# Mutating an antibody against a DUF2019 protein

The target is the DUF2019 domain-containing protein from Afipia carboxidovorans: MNALQNMTVEELVQLFSEITAKQGDALRHYKIQQYKKLFAQMMGVANELKSRPGDQRRALMVLYEHPLPKVRLMAAHMTLALAYPAARAVIQNIVDKKEWPFAGDAGMTLDNLDSGFYKPT

The starting Fv, numbered sequentially along each chain: VH: QVQLVESGGGLVQPGGSLRLSCAASGFTFSKYAMSWVRQAPGKGLEWVSAIGAFLGTTYYADSVKGRFTISRDNSKNTLYLQMNSLRAEDTAVYYCARDKGPVGPFTGLDVWGQGTLVTVSS VL: QSALTQPASVSGSPGQSITISCTGTSSDVGNEYSVSWYQQHPGKAPKLMIYGVSKRPSGVSNRFSGSKSGNTASLTISGLQAGDEADYYCSSLASNELGSVFGTGTKVEIK

Co-folded model of the target and the binder:
Amino acid sequence: MNALQNMTVEELVQLFSEITAKQGDALRHYKIQQYKKLFAQMMGVANELKSRPGDQRRALMVLYEHPLPKVRLMAAHMTLALAYPAARAVIQNIVDKKEWPFAGDAGMTLDNLDSGFYKPT
Amino acid sequence: QVQLVESGGGLVQPGGSLRLSCAASGFTFSKYAMSWVRQAPGKGLEWVSAIGAFLGTTYYADSVKGRFTISRDNSKNTLYLQMNSLRAEDTAVYYCARDKGPVGPFTGLDVWGQGTLVTVSS
Amino acid sequence: QSALTQPASVSGSPGQSITISCTGTSSDVGNEYSVSWYQQHPGKAPKLMIYGVSKRPSGVSNRFSGSKSGNTASLTISGLQAGDEADYYCSSLASNELGSVFGTGTKVEIK
């Protein structure tokens, strides 16, 4: 993969969606080392978007309507600091629609947001 | 203009192999997830396989898993389907299709080729 | 086998509205983002008419609308015209989230 800094925002959003889709498969099949690698790759993409003028993580909001719940969940996580009401609603919807296995993590995220334990940046 | 053109279909005996190609033009092929969809004569649509744009993650219907392999060559703007261990029930028109952007896979197939016929005689 | 069930045919008169249903288990039609509808004329490739349950691609007439209630998605064609006579397929994310499934298909006939 070429350096992330050479990719457009649109390409980074597409890459983010493919990484997080594969995270869902990795979790479903208990591929823990693959999941950790994918998590690091996801954070690399998010940090590249964050470092661009105007904090381009906002572009991940197009993923709020992605068919795969893991993609929606992680896009919401990365945008909580930028668009809290919309990102929170995405996380809440995963809980409300009972989209297992991710509904558990989504519920815990909401609890940690409400308690103040999780402070998005 | 945005276009997908399939080729490589033909007549093959059960147990045989065939490789389909799909040439893309008029758009930045490397940015899009792609799918193969087939349609047996007089029957409905059946999704076969998909491939991601950047990670190359592959997906297969249970009916073809282990026998078919999807691949892409972004430098040639070409999608491929390698079909092995062919069976009579694989007889169909095979379509190449683009998953709509900006994000795939599975967001909707917005560009389709004209299809190529694969016949597995039994 | 497809896990999404559609009626084999639906008919209507010119100018009327018709609705095509697409029903699966909650997993197969299970979220508001994953339903698409395709139109296919004889001998032609399918055309995307609706994605994300209710969204129309550019160039698709507003006579076509989509909706979802529970485990059933619906395509409604208003102002029925001769050119609408075709086969229609729904599609959704598979229950294991590792692929797509198509519905059984509905032939729309103009009488």

Every structure and effect described here is a model's prediction, plausible but unverified by experiment.

## VH L55K

VH Leu55, in CDR-H2, packs against the target's Leu15, Glu18 and Ile19, and its backbone hydrogen-bonds to Glu18. Once L55K is made, the predicted interaction is severely undermined, and the model cannot place the antibody with confidence. Lysine might seem a good partner for Glu18, but it probably brings a charge onto a patch that needs hydrophobic cover.

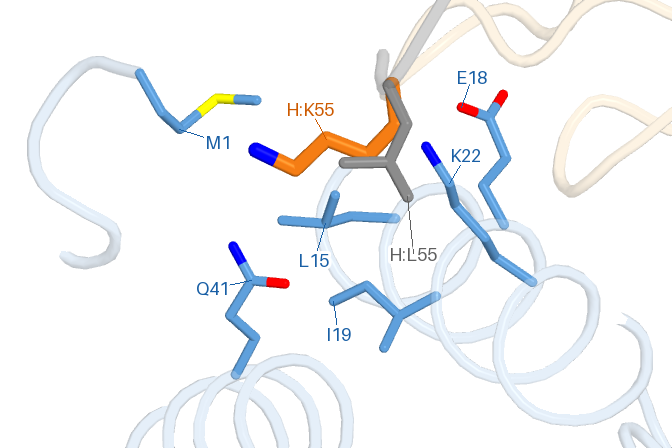
VH L55K overlaid on the parent's pose near target Leu15, Glu18 and Ile19, with the old side chain gray, the new one orange and the target blue. The close-ups each come from a single predicted structure, whose polar contacts are dashed; the text goes by what most predictions agree on, which may be fewer bonds.

## VL Y33E and K55E

VL Tyr33 rests on the target's Glu65 and Arg72, while VL Lys55 forms a salt bridge with Glu65. According to the prediction, the double mutant binds far worse than the parent. No reliable pose emerges. Two new acids near Glu65 would plausibly repel it, though their effects cannot be separated.

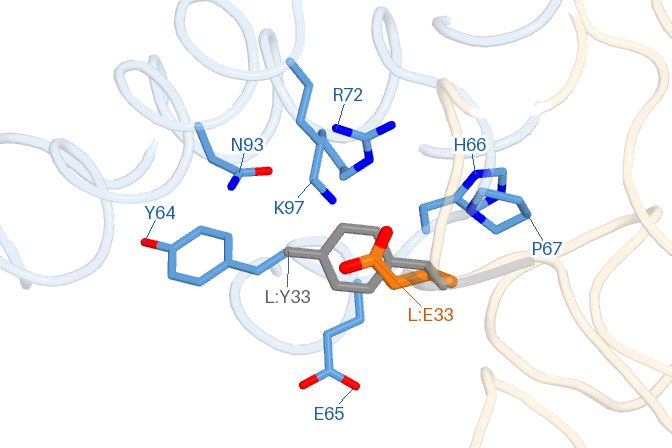
VL Y33E with target Glu65, Pro67 and Arg72.

## VH F54I

VH Phe54 lies across the target's Met7, Glu11, Gln14, Leu15 and Glu18. The modelled grip of the F54I mutant tightens, making it the new parent. Ile54 keeps the packing on Glu11, Gln14 and Leu15 and the backbone bond to Glu18, and VH Ala53 now reaches Gln14. The smaller side chain may let the loop sit closer to the helix.

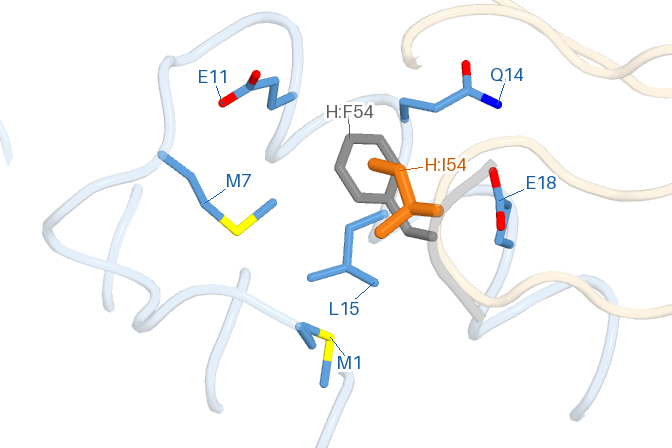
VH F54I with target Met7, Glu11, Gln14, Leu15 and Glu18.

## VH V103P and VL L98S

VH Val103, in CDR-H3, packs on the target's Leu63 and His66, and VL Leu98 only grazes its Asp25 and His29. With both mutations made, the predicted interaction is strengthened, and both carry forward.

Pro103 nestles against target Val13, Gln14, Ser17 and Leu63, and a backbone bond to His66 passes from VH Gly104 to the proline. VH Phe106 gains target Leu68, while Ser98 makes no lasting contact. Proline may stiffen the loop in a useful shape, but the gain belongs to the pair.

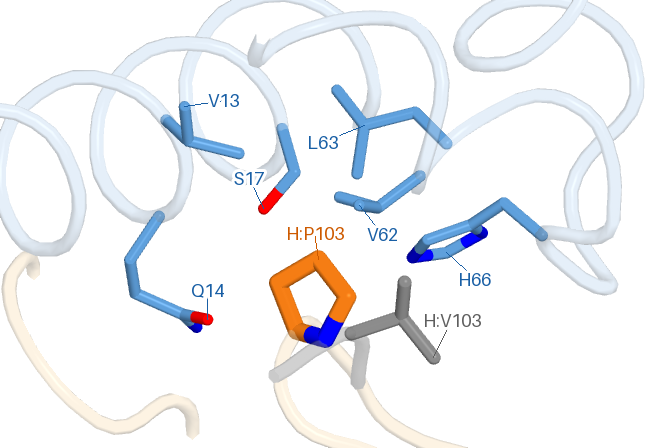
VH V103P with target Val13, Gln14, Ser17, Leu63 and His66.

## VH K31E, I54H and T107I

VH Lys31 forms a salt bridge with the target's Glu10, VH Ile54 covers its Glu11, Gln14 and Leu15, and VH Thr107 sits on its Pro67. The triple mutant is predicted to bind far worse than the parent, and its pose is uncertain. An acid facing Glu10 and a polar histidine against Leu15 are both suspects, but no single mutation can be blamed.

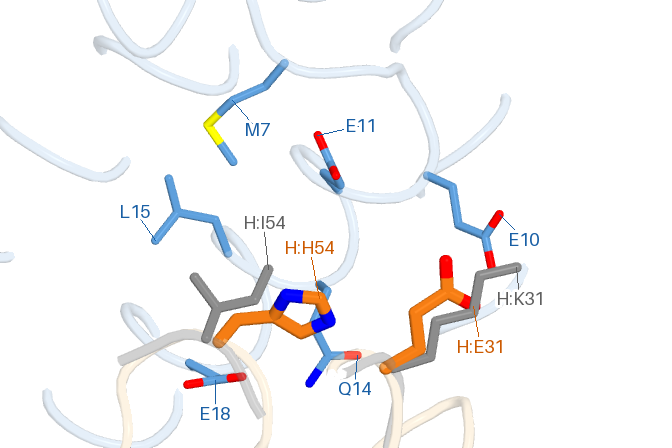
VH I54H and K31E overlaid on the parent's pose near target Glu10, Glu11, Gln14 and Leu15.

## VH Y59F

VH Tyr59 just brushes the target's Ala21. The computed grip of the Y59F mutant loosens sharply. Phe59 has no stable contact and the antibody shifts: VH Ala53 and Pro103 lose target Gln14, and Pro103 loses its bond to His66. The tyrosine's own contacts do not explain why one hydroxyl matters so much.

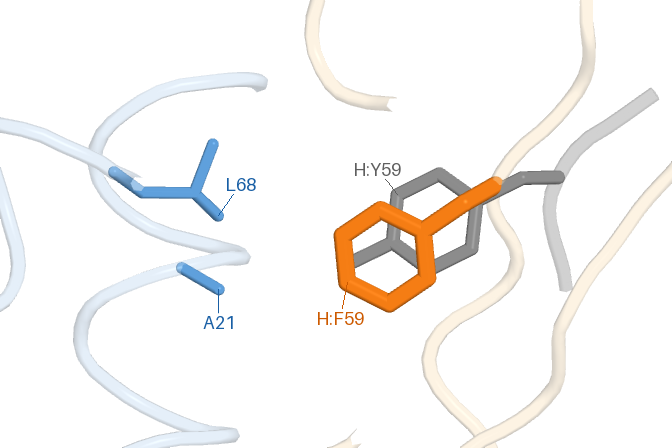
VH Y59F with target Ala21 and Leu68.

## VL Y33R

In this parent, VL Tyr33 packs on the target's Glu65 and Arg72 and hydrogen-bonds to its Asn93. Once Y33R is made, the modelled interaction is badly weakened. Arg33 keeps the Asn93 bond but puts a positive charge beside Arg72, and packing also slips at target Gln14, Arg28 and Leu68. With both charges nearby on the target, a neutral ring probably fits more comfortably.

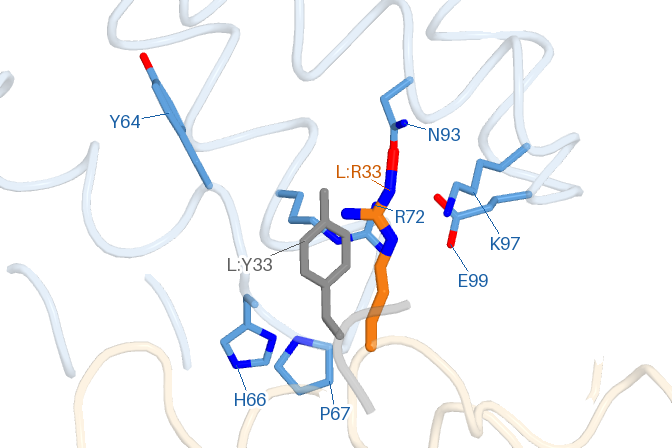
VL Y33R with target Arg72 and Asn93.

## VH G56L

VH Gly56 makes only glancing contact with the target's Glu18. According to the prediction, the G56L mutant binds about as well as the parent, which stays in place. Leucine gets no more purchase on Glu18, so its bulk seems to go unused.

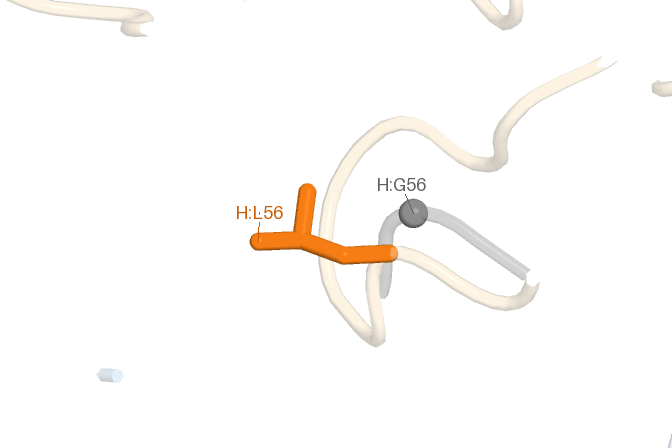
VH G56L, with no target residue close enough to draw.

## VL S34R

VL Ser34 sits against the target's Pro67. The predicted grip of the S34R mutant loosens dramatically, leaving no dependable pose. Arginine is probably too large for this spot, where several antibody residues gather around the target's loop.

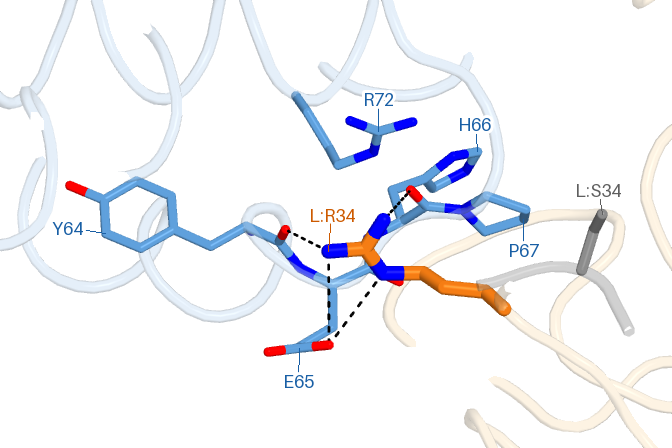
VL S34R with target Glu65, Pro67 and Arg72.

## VL N96F

VL Asn96, in CDR-L3, lightly touches the target's Arg28. With N96F in place, the computed interaction is greatly undermined. The ring does pack on target Arg28, Leu68, Pro69 and Phe102, and VH Pro103 picks up His66. However, VL Leu93 loses Leu68, and VL Glu97 loses Leu68 and Pro69. The phenylalanine appears to displace neighbours that were already doing the job.

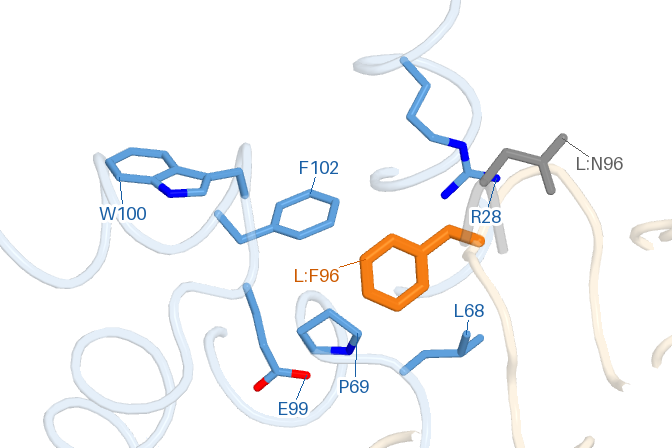
VL N96F with target Arg28, Leu68, Pro69 and Phe102.

## VH I54F and P103V

These mutations restore two starting residues. VH Ile54 covers the target's Glu11, Gln14 and Leu15, while VH Pro103 contacts its Val13, Gln14, Ser17, Leu63 and His66. The mutant is predicted to bind worse than the parent.

Phe54 regains Met7, but VH Ala53 loses Gln14, and Val103 keeps only Leu63 and a backbone bond to Ser17. This supports the idea that isoleucine and proline together seat the loops better.

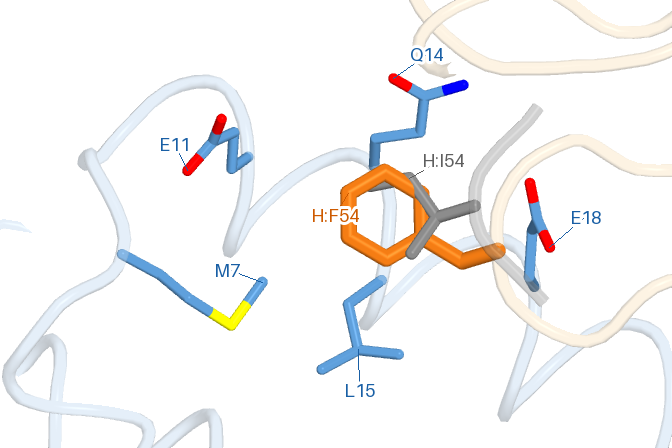
VH I54F with target Met7, Glu11, Gln14 and Leu15.

## VH G52L

VH Gly52 scarcely reaches the target's Glu18. The modelled grip of the G52L mutant tightens, and it becomes the parent. Leu52 packs on Glu18, probably filling a gap beside a residue that the CDR-H2 backbone already holds. Even a glutamate offers nonpolar carbons to lean on.

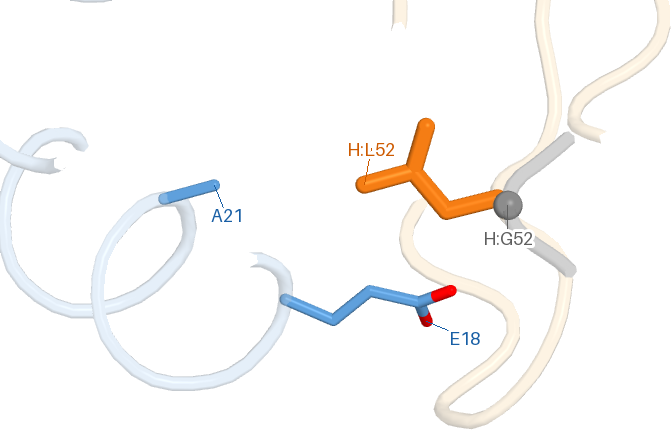
VH G52L with target Glu18 and Ala21.

## VH K31L, Y32F and P102V

By now VH Lys31 only skims the target's Gln14, and neither VH Tyr32 nor VH Pro102 has a steady contact. Once these mutations are made, the predicted interaction is strengthened, and all three are kept.

Leu31 packs on target Glu10 and Glu11, Val102 grazes Val62, and Phe32 makes no lasting contact. The pose shifts, bringing VH Ile54 onto Glu11 and VH Pro105 onto Ser17, and letting VH Thr57 hydrogen-bond to Lys22. VL Asn31 gives up its bond to Pro67, and VL Tyr33 leaves Glu65 and Arg72. Better VH packing may outweigh those losses, though the credit is shared.

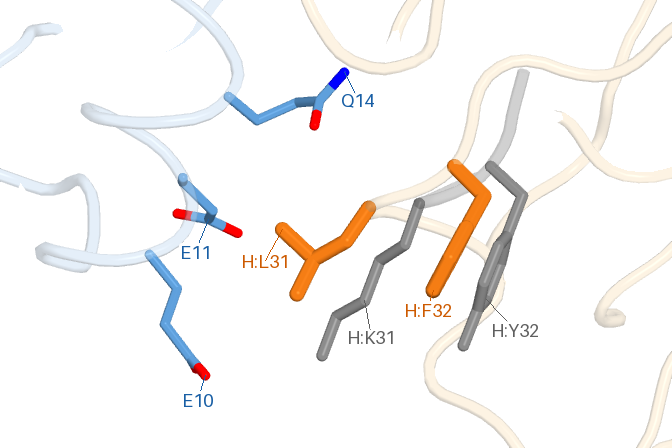
VH K31L and Y32F with target Glu10, Glu11 and Gln14.

## VL G52L

VL Gly52, in CDR-L2, is barely in contact with the target's Pro67. According to the prediction, this mutant binds far worse than the parent. Leucine merely brushes Glu65 and Pro67, and the antibody moves. Some contacts form, including VH Pro103 on target Glu65, but VH Ile54 loses Glu11, Pro103 loses Leu63 and Pro105 loses Ser17. There may be no room for the side chain without disturbing the fit.

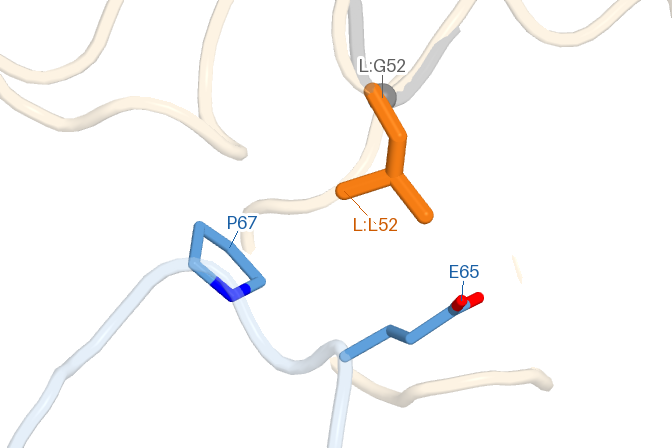
VL G52L with target Glu65 and Pro67, the parent overlaid on the mutant's pose.

## VL Y51N

VL Tyr51, a framework residue, sits at the fringe of the target's Pro67. The predicted grip of the Y51N mutant neither tightens nor loosens appreciably, and the parent is retained. Asparagine makes no steady contact, suggesting that the ring adds little.

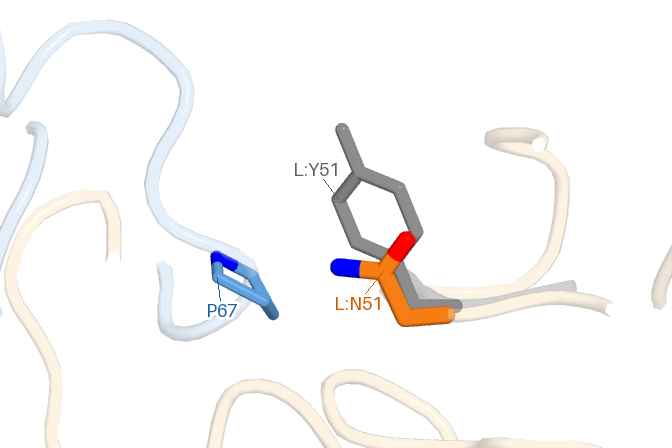
VL Y51N with target Pro67.

## The best design

The best design carries VH K31L, Y32F, G52L, F54I, P102V and V103P, plus VL L98S. It has a confidently modelled interface and is predicted to bind far better than the start.

Its sequence: VH: QVQLVESGGGLVQPGGSLRLSCAASGFTFSLFAMSWVRQAPGKGLEWVSAILAILGTTYYADSVKGRFTISRDNSKNTLYLQMNSLRAEDTAVYYCARDKGVPGPFTGLDVWGQGTLVTVSS VL: QSALTQPASVSGSPGQSITISCTGTSSDVGNEYSVSWYQQHPGKAPKLMIYGVSKRPSGVSNRFSGSKSGNTASLTISGLQAGDEADYYCSSLASNESGSVFGTGTKVEIK

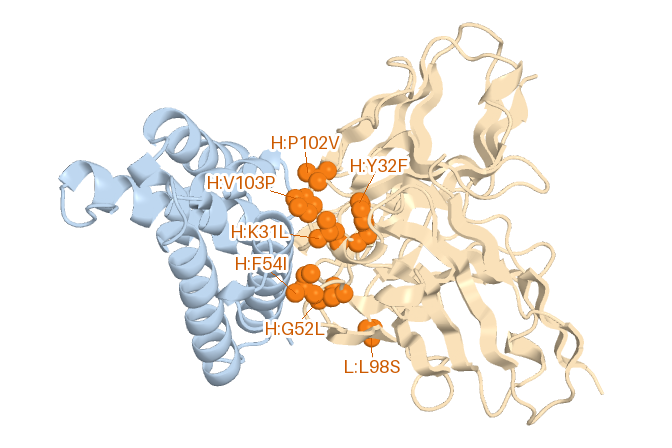
The final complex, with the target pale blue, the antibody pale orange and the mutated side chains as orange spheres.

## What this target wants

Along the target's helix from Glu10 to Lys22, the predictions favor aliphatic side chains despite the many acids: leucine at VH 31, 52 and 55, and isoleucine at VH 54. Glu18 is the hub, taking backbone hydrogen bonds from VH 53, 54 and 55.

In CDR-H3, they favor proline at VH 103 against target Val13, Val62 and Leu63, with VH Pro105, Phe106 and Thr107 covering Ser17, Ala21 and His66 through Leu68. On VL, they favor keeping Lys55 opposite Glu65, Leu93 on Leu68, and a neutral Tyr33, which ends up against Pro69, Glu99 and Trp100.

The predictions argue against lysine at VH 55, charge at VL 33, bulky residues at VL 34, 52 and 96, and removing the hydroxyl of VH Tyr59. Added bulk appears to pay where it fills a gap without pushing established contacts aside.